# Nanobody substitutions against an anti-sigma factor antagonist

The target was an anti-sigma factor antagonist from Gammaproteobacteria.

Target sequence: MAISREEKNDGKSVVIHVNGQFDFSVVQEFRDAYTDCQGKEIVVDFRGTEYIDSAGLGMLLNMQSFLNKKEGDIRLINTMPQIKRVLVIARFEKKFIIE

Starting nanobody, numbered sequentially along the chain: EVQLVESGGGLVQAGGSLRLFCAASGFTSDILLIAWLRQAPGKRREWVAYILVFGRTDYADSVRDRFTISRDNAKNTVSLQMNSLKPEDTAIYFCAAVTFGNVEGVYDDEDYQHWGQGTQVTVSS

Structure prediction before any mutation:
């Protein structure tokens, strides 16, 4: 699966796993992964992510807005160097925690 | 392939203003940012400003508060408003793009995958 999820901490946290290309091709799948996560802690795991584009950046912003999350509420983890450089250049460290 | 074309260069007196334009065409959805760089006679090319696909900007200290980079997403153009021009701003100005998937940095020539041909700006005293 390009997008998968798991719940943690008795259902209080959700980790969304992104594999492959984080672009327009997975917009619906990514949205489906978070639409019922109001009030939960959210982590996006990029361990398997090879590519991100403007659609991918937009998906992260849309998720933050949809879930009414504030700066620092969503964690982006396990980014490969190329993915991390894109996020940092876009100044996403101001909106998201990047680990 | 992404193509970039600059326009708006010319001759202007010190203290004057110019507006440069960079028109982007081709596969522009791959662009993370567009930047302006400049090369003065006898000097290496230096970064001037960039604008990200989501609108965030940054500027070299030498032009901060005098230059403004902006983007018209509907027209796929980026402009550089240059105010309070000085003779030391004389250079060939290039627009260039960093694409997703090829991000190494933003300050060196090697960081950019697509370049325009350049437009001459000359500031006379």
């Amino acid at each position: 699966m390009a997008i998968s999820r798991e719940e943690k901490n008795d259902g209080k946290s959700v980790v969304i796993h992104v594999n492959g290309q984080f672009d327009f091709s997975v917009v619906q799948e990514f949205r489906d992964a978070y639409t019922d996560c109001q009030g939960k802690e959210i982590v996006v795991d990029f361990r398997g992510t090879e590519y991100i584009d403007s659609a991918g950046l937009g998906m992260l912003l849309n998720m933050q807005s949809f879930l009414n999350k504030k700066e620092g509420d969503i964690r982006l983890i396990n980014t490969m160097p190329q993915i991390k450089r894109v996020l940092v250049i876009a100044r996403f460290e101001k909106k998201f925690i990047i680990e | 392939e992404v193509q970039l074309v600059e326009s708006g260069g010319g001759l202007v007196q010190a203290g004057g203003s110019l507006r440069l334009f960079c028109a982007a065409s081709g596969f522009t959805s791959d662009i993370l940012l567009i930047a302006w760089l400049r090369q003065a006679p006898g000097k290496r090319r230096e970064w001037v400003a960039y604008i990200l696909v989501f609108g965030r900007t940054d500027y070299a200290d030498s032009v901060r508060d005098r230059f403004t980079i902006s983007r018209d997403n509907a027209k796929n153009t980026v402009s550089l408003q240059m105010n309070s021009l000085k003779p030391e701003d004389t250079a060939i100005y290039f627009c260039a793009a960093v694409t997703f998937g090829n991000v190494e940095g933003v300050y060196d020539d090697e960081d950019y995958q697509h370049w325009g041909q350049g437009t001459q700006v000359t500031v006379s005293s």

All structures and effects on binding were predicted by computation rather than measured.

## Side chains across the CDR loops

The first variant changed the binder's phenylalanine 100 to leucine. In CDR3, the ring had rested against target residues Tyr51, Ile52, Asp53, Ser54, Leu57 and Val86. Compared with the starting sequence, the initial working design, the variant was predicted to be a poorer binder. It could not be placed reliably, hinting that hydrophobicity alone was not enough here.

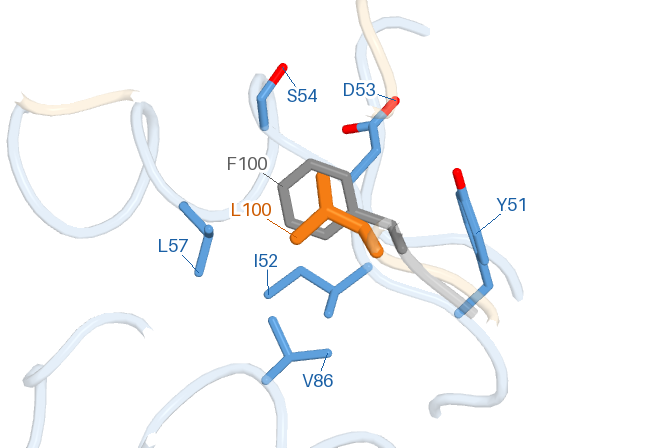
Phenylalanine 100 (gray) to leucine (orange), with target residues in blue, including Tyr51, Leu57 and Val86. Each close-up shows one of several predicted models, with close polar atoms joined by dashes; a bond that most other predictions lack is treated as absent in the text.

In CDR1, aspartate 30, which only grazed the target's Tyr51, became tryptophan. This variant was dropped, with binding predicted to be worse. Its placement was uncertain, but the bulky indole may have been hard to accommodate at the interface edge.

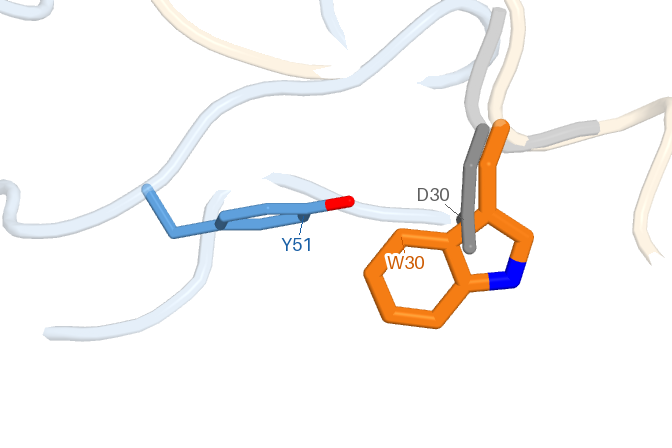
Aspartate 30 to tryptophan, overlaid on the earlier pose beside target Tyr51.

Changing leucine 52 to arginine replaced a CDR2 side chain that lay against the target's Ile89 and Ala90. Modelled binding appeared diminished. No dependable pose emerged, plausibly because a charged group suited this nonpolar patch poorly.

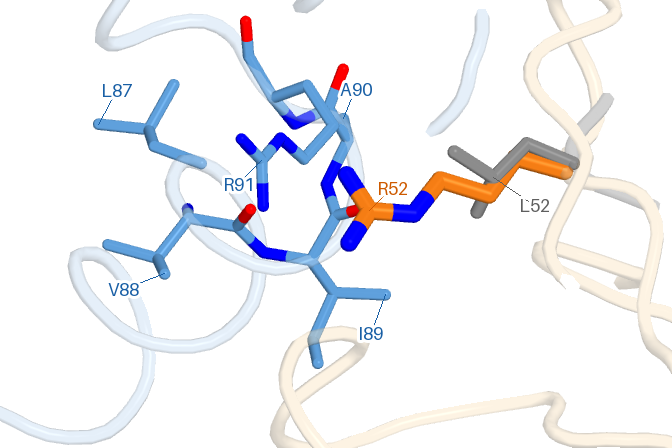
Leucine 52 to arginine, overlaid on the earlier pose near target Ile89, Ala90 and Arg91.

Nearby, the binder's phenylalanine 54, which covered Leu57, Gly58 and Leu61 on a target helix, became leucine. The predicted outcome was no real change in binding, so Phe54 stayed. Leucine met the target's Leu57, Leu61 and Phe92, suggesting that an aliphatic side chain could serve this greasy surface too.

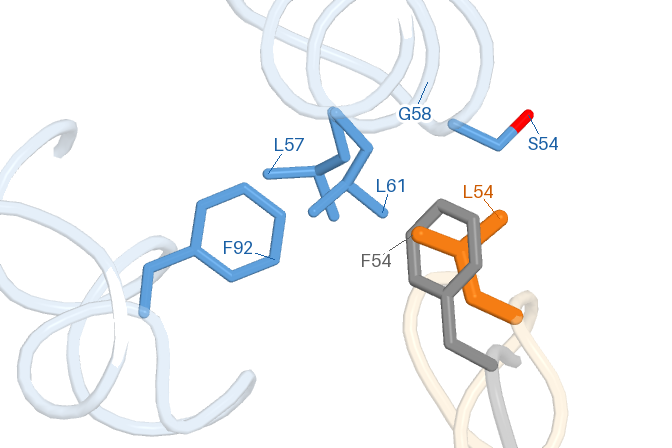
Phenylalanine 54 to leucine, with target Leu57, Gly58, Leu61 and Phe92.

Phenylalanine 100 to isoleucine put a branched side chain where the binder's ring had met target residues Tyr51 through Ser54, Leu57 and Val86. The prediction was a poorer binder than the working design. The complex was left uncertain; isoleucine probably could not reproduce the ring's broad, flat face.

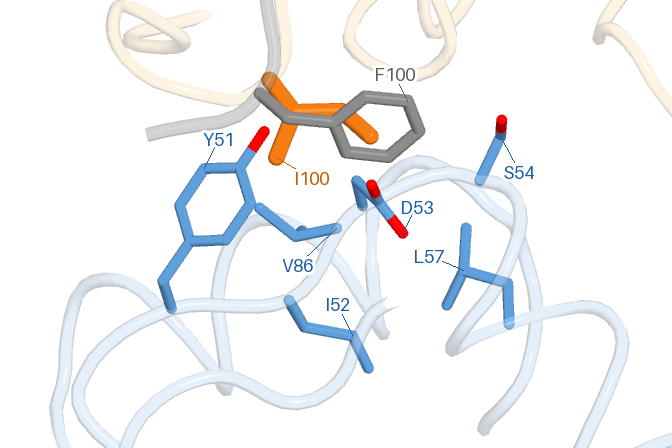
Phenylalanine 100 to isoleucine, with target Tyr51 through Ser54, Leu57 and Val86.

Phenylalanine 100 to lysine brought a flexible, charged chain to the same site. This was predicted to weaken binding. No trustworthy pose resulted, and burying a charge near the target's Leu57 and Val86 would likely be costly.

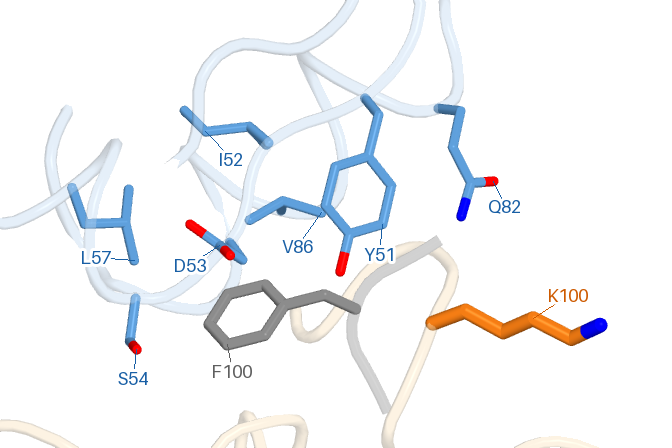
Phenylalanine 100 to lysine, overlaid on the earlier pose near target Tyr51, Asp53, Leu57 and Val86.

Phenylalanine 100 to glycine removed the side chain from that site altogether. The variant was set aside for weaker predicted binding. It lacked a convincing placement, presumably because nothing filled the space the ring had left.

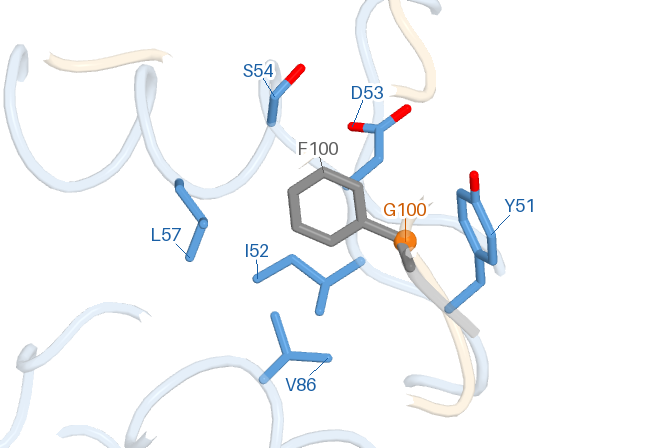
Phenylalanine 100 to glycine, with target Tyr51 through Ser54, Leu57 and Val86.

## The rim near target Arg85 and Tyr51

Glutamate 104 in CDR3, which only brushed the target's Arg85, became phenylalanine. Computed binding appeared unaffected, and Glu104 was retained. The ring made equally marginal contact with Arg85, so neither charge nor bulk seemed to matter much here.

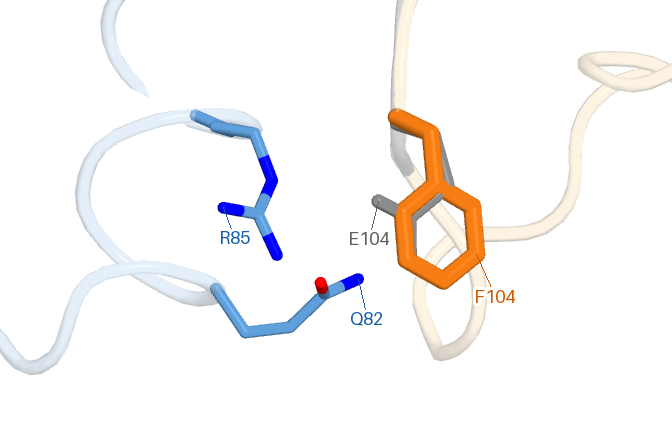
Glutamate 104 to phenylalanine, with target Gln82 and Arg85.

Aspartate 30 to glycine removed the CDR1 side chain that skimmed the target's Tyr51. The outcome was a predicted gain in binding, and Gly30 entered the working design. Glycine made no persistent target contact, so contacts did not explain the gain. Shedding the side chain may have let the loop settle more comfortably.

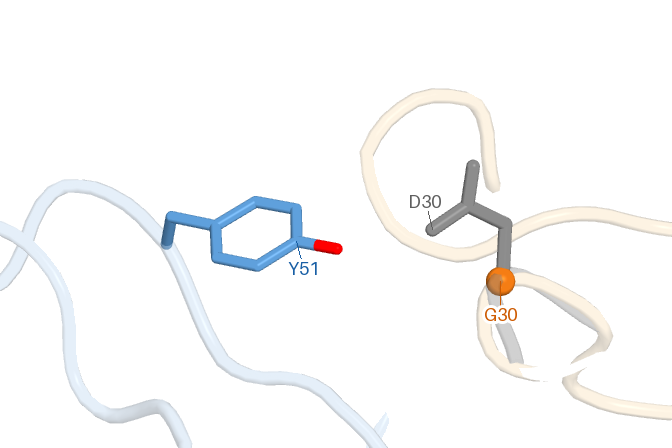
Aspartate 30 to glycine, beside target Tyr51.

## The surface around target Val86 and Ile89

With Gly30 in place, valine 106 in CDR3, which leaned on the target's Ile89, became proline. The prediction was a far poorer binder than the working design. Proline kept no steady hold on the target and the pose shifted: the binder's Ser29 gained a backbone hydrogen bond to target Ser54, and its Phe54 reached target Ala90. Proline's restricted backbone may have reshaped CDR3.

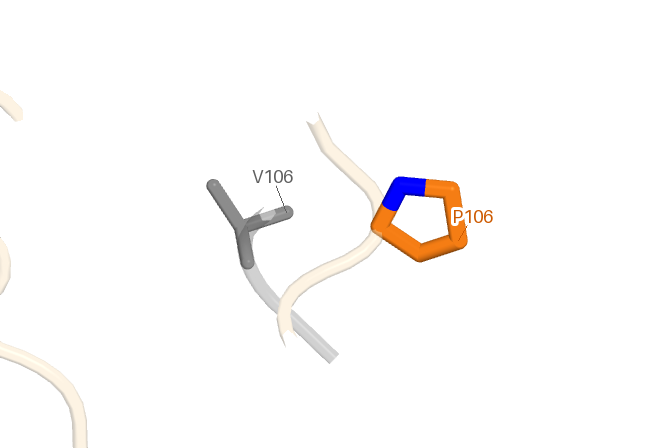
Valine 106 to proline, with the earlier binder overlaid on the new pose and no target residue close enough to draw.

The binder's phenylalanine 100, now touching target Tyr51, Asp53, Ser54, Leu57 and Val86, became histidine. This was predicted to leave a much weaker binder. The pose was unreliable, suggesting that a smaller, more polar ring was an inadequate stand-in.

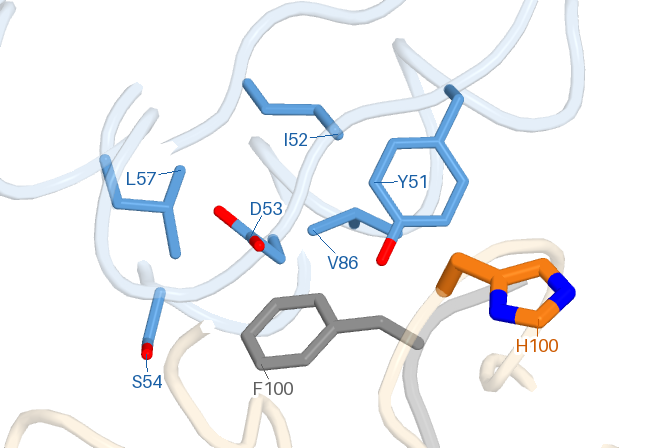
Phenylalanine 100 to histidine, with target Tyr51 through Ser54, Leu57 and Val86.

Phenylalanine 100 to valine offered the same target residues a compact hydrophobic group. The variant was dropped, its predicted binding far worse. No clear binding mode emerged, and valine was probably too short to span the site.

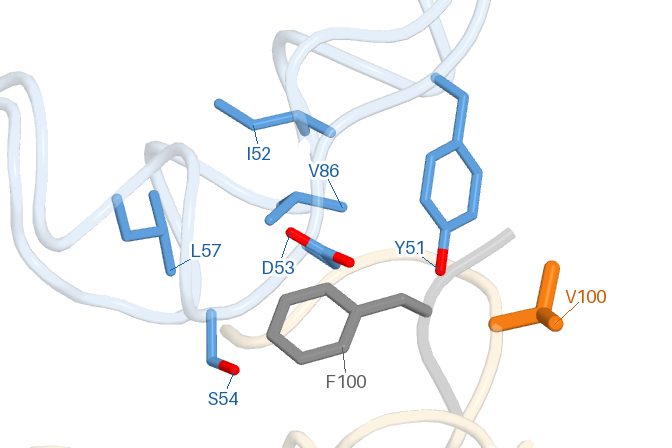
Phenylalanine 100 to valine, overlaid on the earlier pose near target Tyr51, Leu57 and Val86.

Valine 103 to methionine altered a CDR3 residue that nestled against the target's Arg85, Val86 and Ile89 and made a backbone hydrogen bond to Arg85. Modelled binding appeared greatly diminished. The variant could not be positioned with confidence; the longer side chain may have pushed the backbone away from its partner.

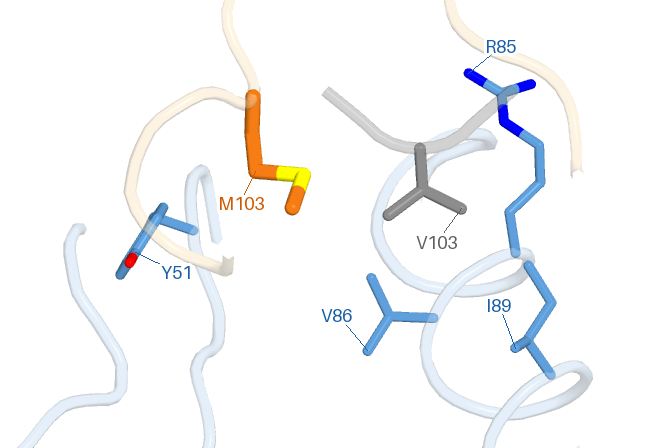
Valine 103 to methionine, overlaid on the earlier pose near target Arg85, Val86 and Ile89.

Phenylalanine 100 to leucine was then tried with Gly30 present, again replacing the ring between the target's Tyr51 loop and Val86. The outcome was a large predicted loss of binding. The pose was again uncertain, consistent with a need for the ring's shape in either background.

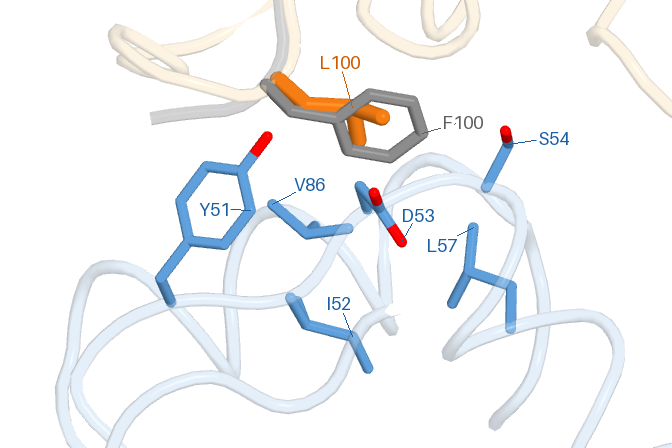
Phenylalanine 100 to leucine, with target Tyr51 through Ser54, Leu57 and Val86.

In CDR1, leucine 32, which sat against the target's Ile89, became isoleucine. The prediction was a far poorer binder than the working design. No reliable complex was available to show why. Since the two residues are isomers, branching next to the backbone may have disturbed a close fit.

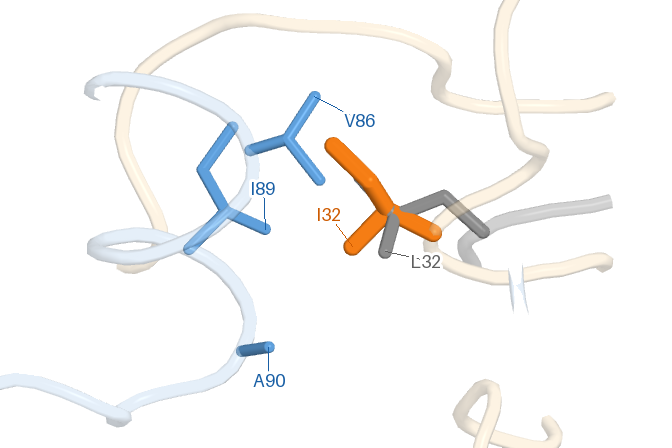
Leucine 32 to isoleucine, with target Val86, Ile89 and Ala90.

## The edge of CDR3

Glycine 101 to arginine added a long side chain where the binder had made only glancing contact with target Tyr51. This was predicted to make a better binder, and Arg101 joined Gly30 in the working design. Arginine packed against Tyr51, probably helping because its long stem and flat, charged tip suit an aromatic surface.

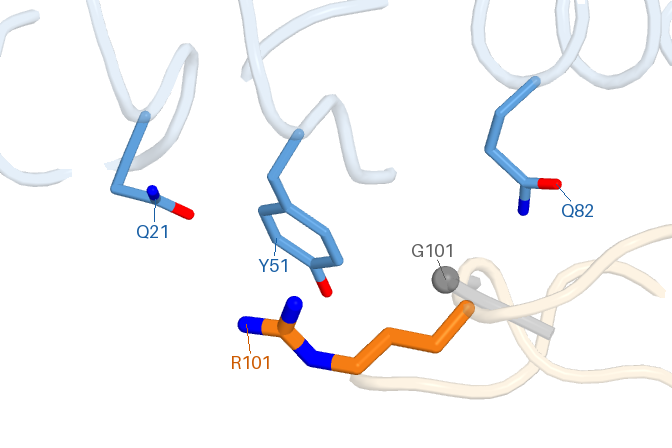
Glycine 101 to arginine, with target Gln21, Tyr51 and Gln82.

The binder's glutamate 104, still at the fringe of target Arg85, became asparagine. The variant brought neither gain nor loss in predicted binding and was not adopted. Asparagine also scarcely reached Arg85, again suggesting that the negative charge contributed little.

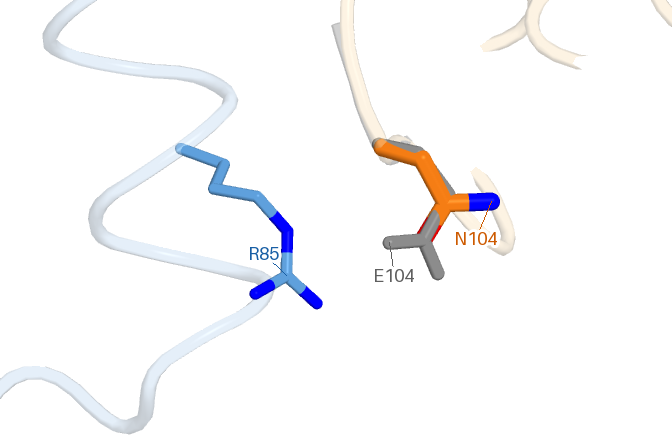
Glutamate 104 to asparagine, beside target Arg85.

## The CDR2 face

Arginine 56 to aspartate reversed the charge of a CDR2 residue that lay against the target's Arg91, positive beside positive. Modelled binding appeared greatly enhanced, and Asp56 was carried forward. Aspartate still touched Arg91, while the binder's Leu52 gained packing against that arginine and its Thr57 gained a backbone hydrogen bond to it. Relief of charge repulsion likely let the loop settle around Arg91.

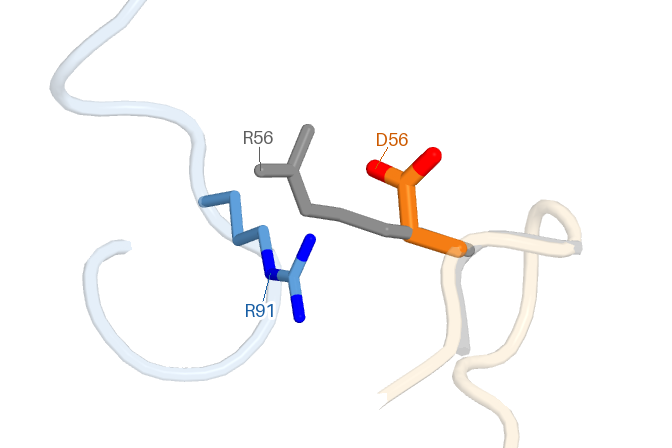
Arginine 56 to aspartate, beside target Arg91.

Phenylalanine 54 to aspartate put a negative charge where the binder's ring now met target Leu57, Leu61 and Phe92. The outcome was a predicted loss of binding, so Phe54 stayed. Aspartate made no lasting target contact, probably because a short, charged group favors water over a hydrophobic patch.

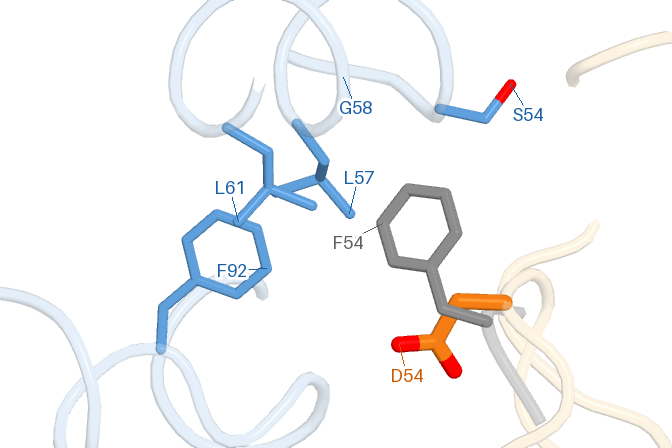
Phenylalanine 54 to aspartate, with target Leu57, Leu61 and Phe92.

## The whole interface

The best design combined aspartate 30 to glycine, glycine 101 to arginine and arginine 56 to aspartate. It was predicted to bind far better than the starting nanobody, with a confidently modelled interface.

Final sequence: EVQLVESGGGLVQAGGSLRLFCAASGFTSGILLIAWLRQAPGKRREWVAYILVFGDTDYADSVRDRFTISRDNAKNTVSLQMNSLKPEDTAIYFCAAVTFRNVEGVYDDEDYQHWGQGTQVTVSS

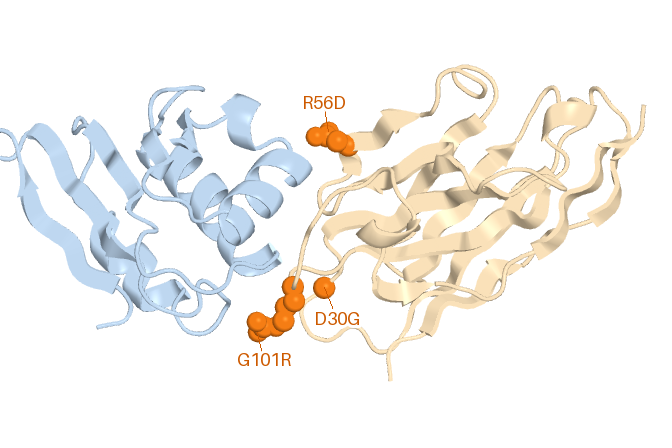
The final complex, with the target pale blue, the binder pale orange and side chains that differ from the start as orange spheres.

The predictions favored a closely fitted hydrophobic core. The binder's Phe100 bridged the target's Tyr51 loop and neighboring helices, and every replacement tried there fared worse. Its Leu32, Leu52, Val103 and Val106 covered the target helix running through Val86, Ile89 and Ala90, with Val103 adding backbone hydrogen bonds to target Gln82 and Arg85. Binder position 54 was more forgiving, accepting either phenylalanine or leucine.

Around that core, the predictions favored glycine at binder position 30, arginine at 101 against target Tyr51, and above all aspartate in place of arginine at 56. There the target's Arg91 also formed hydrogen bonds with the binder's Tyr50 and Thr57. Binder position 104 was indifferent to the substitutions tried.

For the binder, the predictions argued against positive charge beside target Arg91, charged residues at the hydrophobic positions 52, 54 and 100, tryptophan at 30 and proline at 106. They also disfavored seemingly mild swaps in the core, such as isoleucine at 32 or methionine at 103, where shape appeared to matter alongside hydrophobicity.